# Reshaping a minibinder against a bacterial dehydratase

The surface covered by this minibinder was an exposed stretch of β-strand and its flanking loops on 4a-hydroxytetrahydrobiopterin dehydratase from Gammaproteobacteria. Along this stretch, polar asparagines alternated with nonpolar side chains, and the backbone offered hydrogen bonds to a neighboring strand.

Target sequence: MQLPTIHESWRLERNATGLARQFSFESYSQTRRFLDALADLSEREGYYPNLNFNRTQVNVGIEADAKTLGSKEYGFAAQTDTLISDRLVDEGE

Starting binder, 88 residues: SPRKVVYIAAFIFEDKDGKLHVELEVAEVEDDEEIDEEALEEILEEAKERVENNLDLGFDPDNFYEVVFNFNYDGEPYLVKVKVKRLN

Modelled complex:
Amino acid sequence: MQLPTIHESWRLERNATGLARQFSFESYSQTRRFLDALADLSEREGYYPNLNFNRTQVNVGIEADAKTLGSKEYGFAAQTDTLISDRLVDEGE
Amino acid sequence: SPRKVVYIAAFIFEDKDGKLHVELEVAEVEDDEEIDEEALEEILEEAKERVENNLDLGFDPDNFYEVVFNFNYDGEPYLVKVKVKRLN
Repeated sequence: MQLPTIHESWRLERNATGLARQFSFESYSQTRRFLDALADLSEREGYYPNLNFNRTQVNVGIEADAKTLGSKEYGFAAQTDTLISDRLVDEGE
Repeated sequence: SPRKVVYIAAFIFEDKDGKLHVELEVAEVEDDEEIDEEALEEILEEAKERVENNLDLGFDPDNFYEVVFNFNYDGEPYLVKVKVKRLN
């Protein structure tokens, strides 16, 4: 009930036990920077999402350990959302 | 407890009928950690299934890509990193 707000692009998966979102980038450089930021976030939080990625796309999957999505999973999704805002700002340089 | 990191190489090849096949092998275990043989077998099986599912969903194997997932076996946590490469 008291869940963090997440971007509308996140989808519920696996009978509502997972969240998934695809991120698309213009270049491998942007993709790599996102992946590095996500790796840093994962280390800080002690949680590693499932990833499928190529040079310009990253699919991020978050699965609940206890079969129920909660504050931890939604929190991680929300923090992931902030990573692309920083990427977009850097594009203007 | 720290999770053990397993690196896997997945090789994709196309047969004469145009069907894609996946072969996998363990490339490295971070920090030379010891891993139970049964755990490695289960990890390889899961990795193969995930790569095959991506191919079924239309992921383009001609692009460089990786699959990363969490895996728990017998109470031990693993982080599995699969680098996917097209052979032909």

At the outset, the binder's third strand ran alongside the target's Leu51 to Phe53, while its N-terminal loop and fourth strand met the target's Tyr48. Each step altered the best design so far, called the incumbent, and was judged against it. Every structure and every effect on binding described here was computed, and none was measured.

## 1. F64T+V68A

The binder's Phe64, in a loop, only grazed the target's Phe53, Asn54 and Arg55. Val68, in the third strand, formed a backbone hydrogen bond with the target's Leu51 and rested against that residue.

The double variant was a poorer predicted binder and could not be placed reliably on the target. Alanine favors strands less than valine and covers less surface, so it may have loosened the pairing, although a loss from Thr64 could not be excluded.

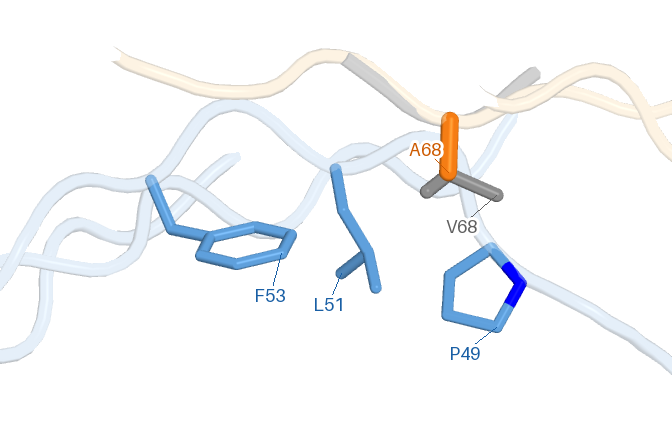
The V68A change near the target's Pro49, Leu51 and Phe53, with the old side chain in gray, the new one in orange and target residues in blue. Throughout, dashed lines are the polar contacts of just the one model drawn; the description keeps to bonds found in a majority of the models.

## 2. Y65F+L79W

Tyr65, in the binder's third strand, lay against the target's Asn54. Leu79, in the fourth, leaned on the target's Tyr48.

Predicted binding was essentially unchanged, and the incumbent stayed. Phe65 and Trp79 kept the same partners, suggesting that neither the tyrosine hydroxyl nor the exact size of the nonpolar side chain at 79 mattered much.

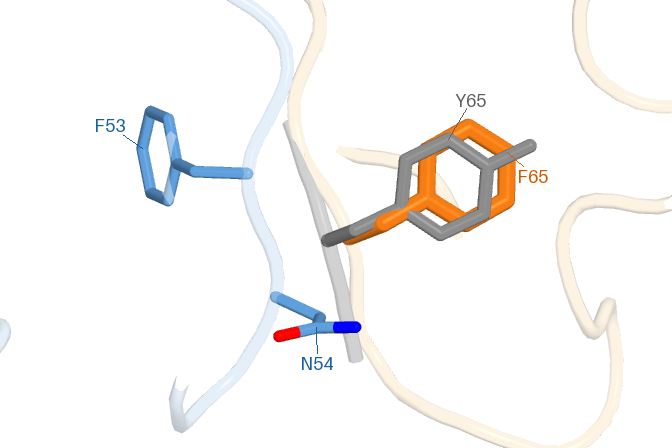
Y65F beside the target's Phe53 and Asn54.

## 3. E66Y

The binder's Glu66, in the third strand, was hydrogen-bonded backbone to backbone with the target's Phe53 and also nestled against it.

Tyrosine made a far poorer predicted binder, with no dependable binding arrangement. An aromatic ring can look like a natural partner for phenylalanine, but here its bulk may have kept the strands from closing to hydrogen-bonding distance.

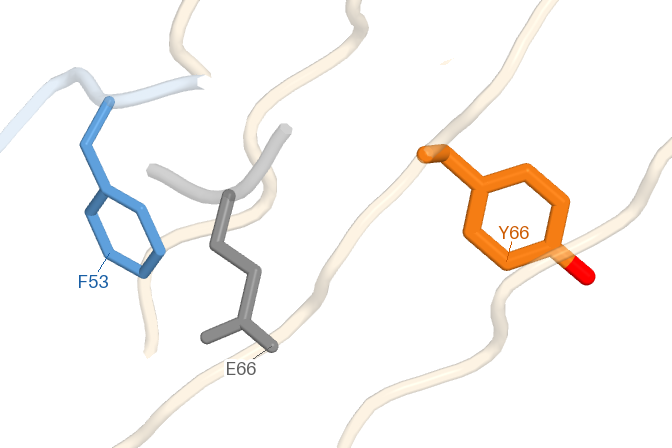
E66Y and the target's Phe53, with the variant laid onto the earlier design's pose.

## 4. R50H

Arg50, in the binder's first helix, sat close to the target's Arg14, bringing like charges together.

The histidine variant was neither a better nor a poorer predicted binder, and it was set aside. His50 merely brushed the target's Asn50. Relieving the apparent repulsion achieved little, perhaps because flexible arginines can turn away from each other into water.

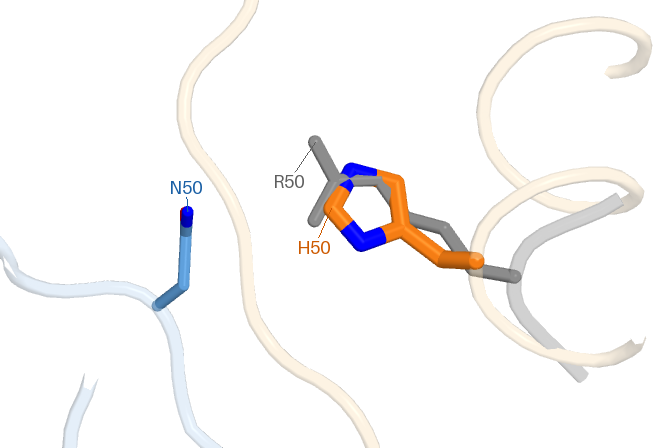
R50H near the target's Asn50.

## 5. L79R

This change replaced the binder's Leu79, whose side chain rested on the target's Tyr48, with arginine.

The result was a far better predicted binder, which became the incumbent. Arg79 preserved the contact with Tyr48 and added a hydrogen bond to the backbone of the target's Pro49. Elsewhere, the binder's Phe59 came against the target's Phe53, while its Asn70 lost a backbone hydrogen bond to the target's Asn50.

Arginine can lay its long side chain along an aromatic ring while its tip donates hydrogen bonds. That dual role probably explained the gain, since tryptophan had supplied only the ring contact in step 2.

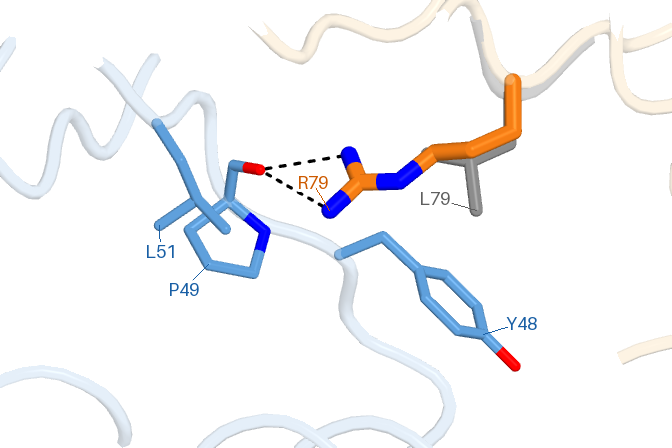
L79R with the target's Tyr48, Pro49 and Leu51.

## 6. N54Y+N63R

The binder's Asn54, in the first helix, lay against the target's Asn52 and hydrogen-bonded to it. The binder's loop residue Asn63 made only glancing contact with the target's Asn54 and Arg55.

Together, the changes gave a far poorer predicted binder, for which no trustworthy pose emerged. Tyrosine might have crowded the target's Asn52, or the new arginine might have been repelled by the target's Arg55. The pair did not distinguish these possibilities.

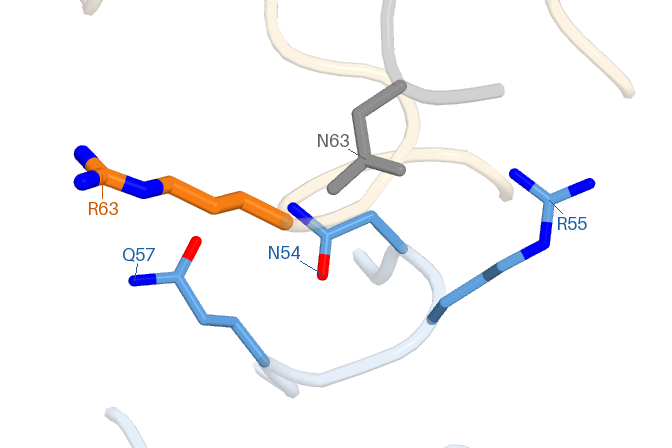
N63R near the target's Asn54, Arg55 and Gln57, with the variant laid onto the earlier design's pose.

## 7. Y65F+V67T

Both changes fell in the binder's third strand, where Tyr65 touched the target's Asn54 and Val67 sat against the target's Asn52.

This pair produced a better predicted binder and was carried forward. Phe65 kept its contact, and Thr67 formed hydrogen bonds with the target's Asn52 and the backbone of Leu51. The binder's Phe59 lost a contact with the target's Asn54.

Threonine has valine's branched, strand-friendly shape but carries a hydroxyl suited to a polar neighbor. It was a plausible source of the gain, given that Y65F had been part of a neutral pair, but neither change was tested alone.

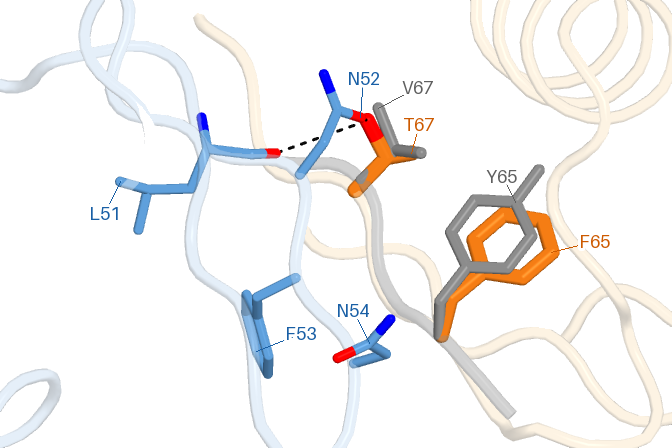
Y65F+V67T alongside the target's Leu51, Asn52, Phe53 and Asn54.

## 8. N54L

The binder's helical Asn54, still hydrogen-bonded to the target's Asn52, was changed to leucine.

A better predicted binder resulted and took over as the incumbent. Leu54 pressed against Asn52 without a hydrogen bond, and the binder's Phe65 lost its contact with the target's Asn54.

Leucine suits helices better than asparagine does, and with the binder's Thr67 already providing a polar partner for Asn52, nonpolar cover may have been more useful. Leucine is also smaller than the tyrosine tried in step 6, although that variant carried another change.

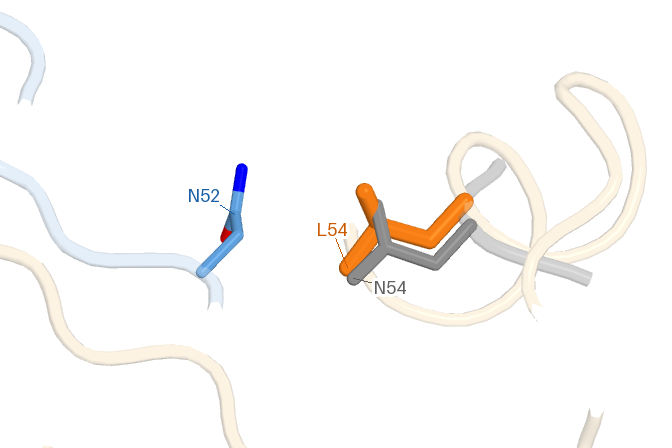
N54L next to the target's Asn52.

## 9. R3L

Arg3, in the binder's N-terminal loop, lay against the target's Tyr48.

Leucine left predicted binding about level and was not adopted. Leu3 still touched Tyr48, and the binder's Phe65 regained contact with the target's Asn54. The positive charge at position 3 appeared dispensable.

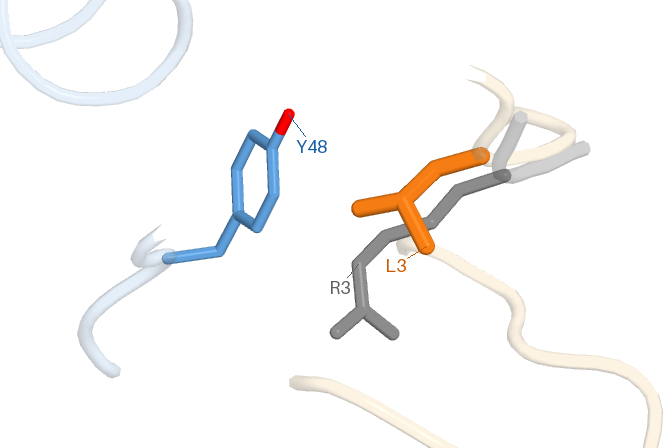
R3L beside the target's Tyr48.

## 10. S1E+F64L

The binder's first residue, Ser1, skimmed the target's Glu43 and Tyr48. Its Phe64 lay at the fringe of the target's Asn54 and Arg55.

The variant came out as a poorer predicted binder. Glu1 had no lasting target contact, and Leu64 only grazed the target's Asn54. The binder's Phe65 touched that same asparagine again, and its Thr67 recovered a hydrogen bond to the target's Leu51 backbone, evidently without making up the loss. Repulsion between Glu1 and the target's Glu43 was one possible cause, and the smaller side chain at 64 was another.

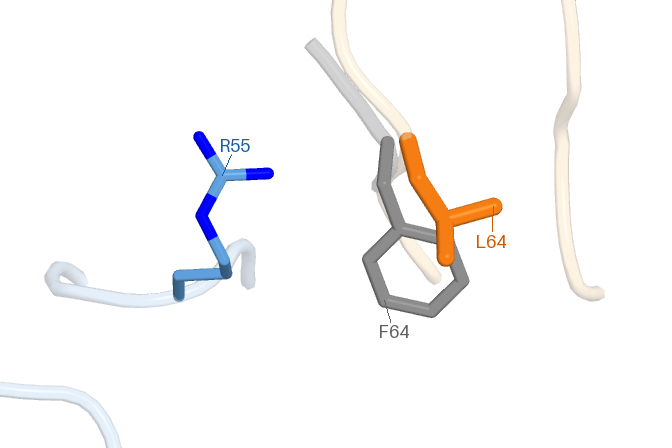
F64L near the target's Arg55.

## 11. R3Q+F64H

These changes replaced the binder's Arg3, which rested on the target's Tyr48, and its Phe64, still in slight contact with the target's Asn54 and Arg55.

The new design was a better predicted binder, and both changes were kept. Gln3 stayed against Tyr48, while His64 just reached the target's Asn54. The contacts did not explain the improvement, and neither change could be credited alone.

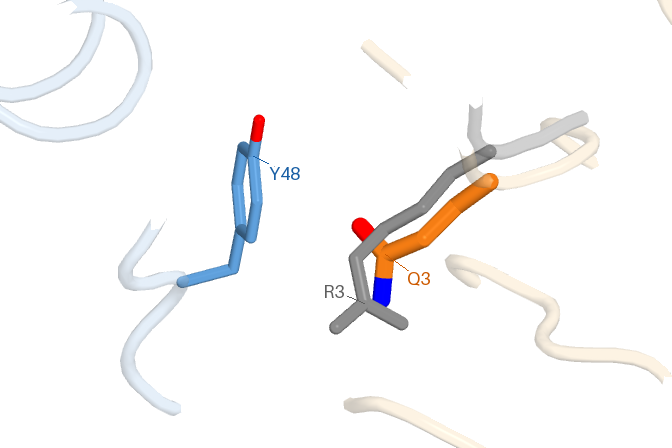
R3Q beside the target's Tyr48.

## 12. P2N

By now, Pro2 in the binder's N-terminal loop was also leaning on the target's Tyr48.

With asparagine there, the design was a comparable predicted binder, so the incumbent remained. Asn2 made no persistent target contact. Proline rings often sit well against aromatics, but this contact seemed expendable, perhaps because other binder residues also covered Tyr48.

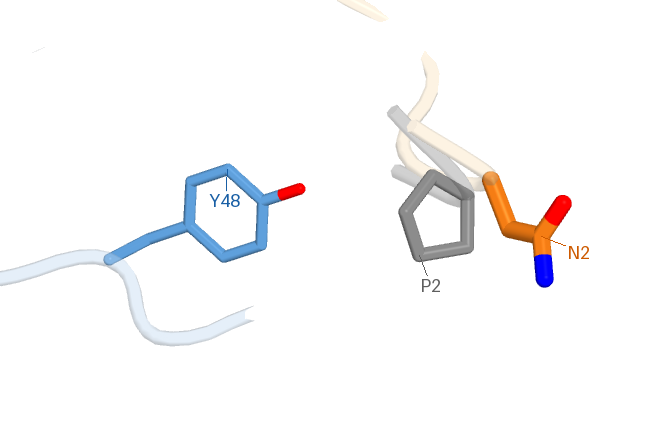
P2N near the target's Tyr48.

## 13. D31A+D60E

The binder's Asp31 and Asp60 both lay in loops, and neither touched the target consistently.

Replacing them yielded a poorer predicted binder. Ala31 and Glu60 also stayed clear of the target, so the contacts offered no explanation. Aspartate often stabilizes turns by hydrogen-bonding to nearby backbone, and a disturbance of the binder's own shape was possible.

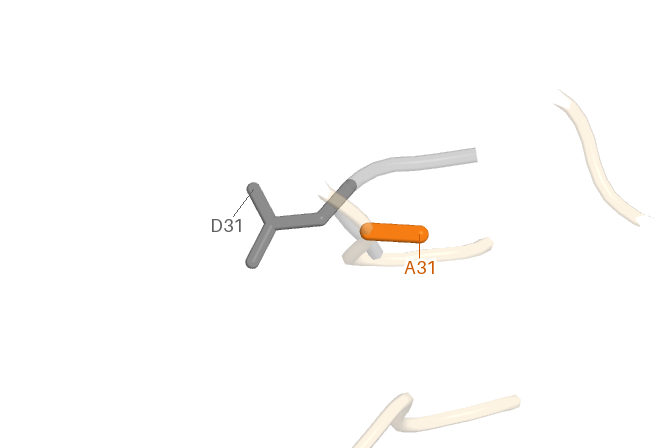
D31A, with no target residue close enough to be drawn.

## 14. S1V

In the incumbent, the binder's Ser1 formed a hydrogen bond through its backbone to the target's Glu43.

Valine made the design a poorer predicted binder. Val1 held no stable contact with the target. Although valine has the same backbone groups, its branched, nonpolar side chain may have shifted the chain end away from Glu43. The glutamate tried in step 10 had likewise failed to engage the target.

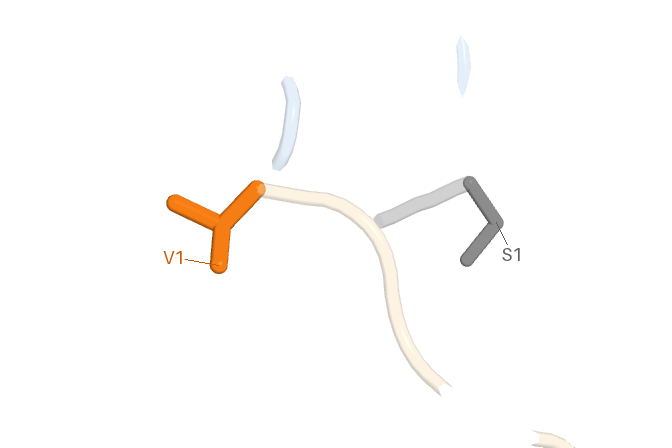
S1V, with the old binder laid onto the new pose and no target residue close enough to be drawn.

## 15. E66A+R79N

The binder's Glu66 lay against the target's Phe53 and shared a backbone hydrogen bond with it. Its Arg79 covered the target's Tyr48 and hydrogen-bonded to the backbone of Pro49.

This combination was a far poorer predicted binder. Ala66 retained both interactions with Phe53, and the binder's Thr67 again bonded to the target's Leu51 backbone. Asn79, however, scarcely reached Tyr48 and lost the bond to Pro49. Asparagine was probably too short to do arginine's job, in keeping with step 5, though E66A might also have contributed.

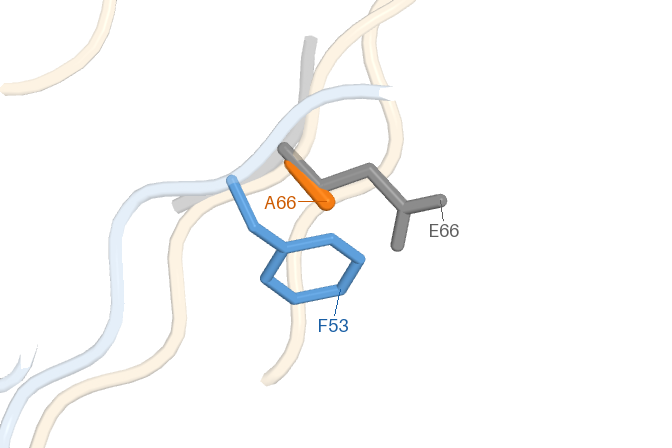
E66A beside the target's Phe53.

## 16. Q3M

The binder's Gln3, resting against the target's Tyr48, was changed to methionine.

Predicted binding hardly moved, and glutamine was retained. Met3 made the same contact. As in step 9, this position seemed to accept either polar or nonpolar side chains able to reach the ring.

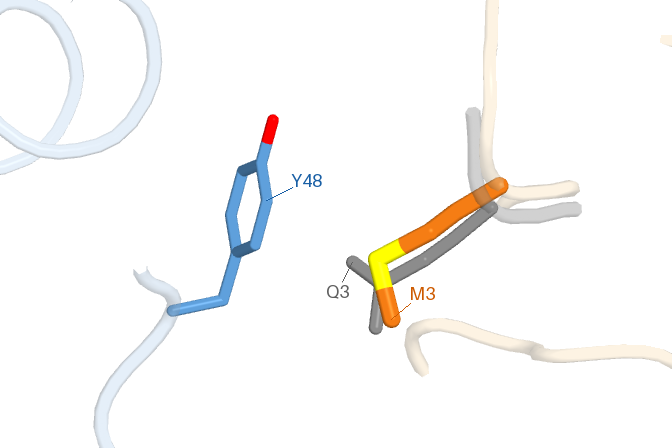
Q3M next to the target's Tyr48.

## What this target wants from a binder

The best design came from step 11 and carried R3Q+N54L+F64H+Y65F+V67T+L79R. It was a far better predicted binder than the starting design, with a confidently modelled interface.

Final binder: SPQKVVYIAAFIFEDKDGKLHVELEVAEVEDDEEIDEEALEEILEEAKERVENLLDLGFDPDNHFETVFNFNYDGEPYRVKVKVKRLN

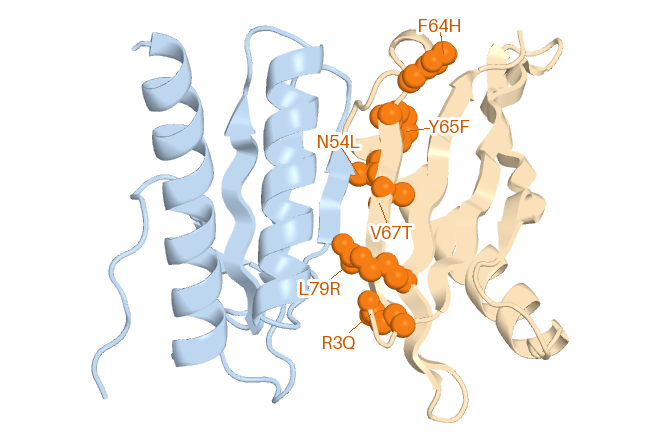
The whole final complex, with the target in pale blue, the binder in pale orange and the side chains that differ from the start as orange spheres.

The predictions favored a binder strand paired with the target's exposed strand, through the backbones of binder Glu66 and Val68 opposite target Phe53 and Leu51. The target's Asn52 was best served by a mix of chemistries: a small hydrogen-bonding threonine at binder position 67, with nonpolar cover from Leu54 and Phe59.

At the target's Tyr48 and Pro49, the clearest preference was for arginine at binder position 79, long enough to lie on the ring and reach the backbone. The binder's Asn70 bonded to the backbone of Tyr48, while positions 2 and 3 touched that residue but tolerated substitution. Serine was preferred at position 1, beside the target's Glu43.

The predictions argued against tyrosine at binder position 66 and valine at position 1. Less certainly, because the changes came in pairs, they also discouraged shortening the side chains at 68 or 79, placing a bulky ring at 54 or like charges near the target's Glu43 and Arg55, and assuming that loop residues without target contacts were free to change.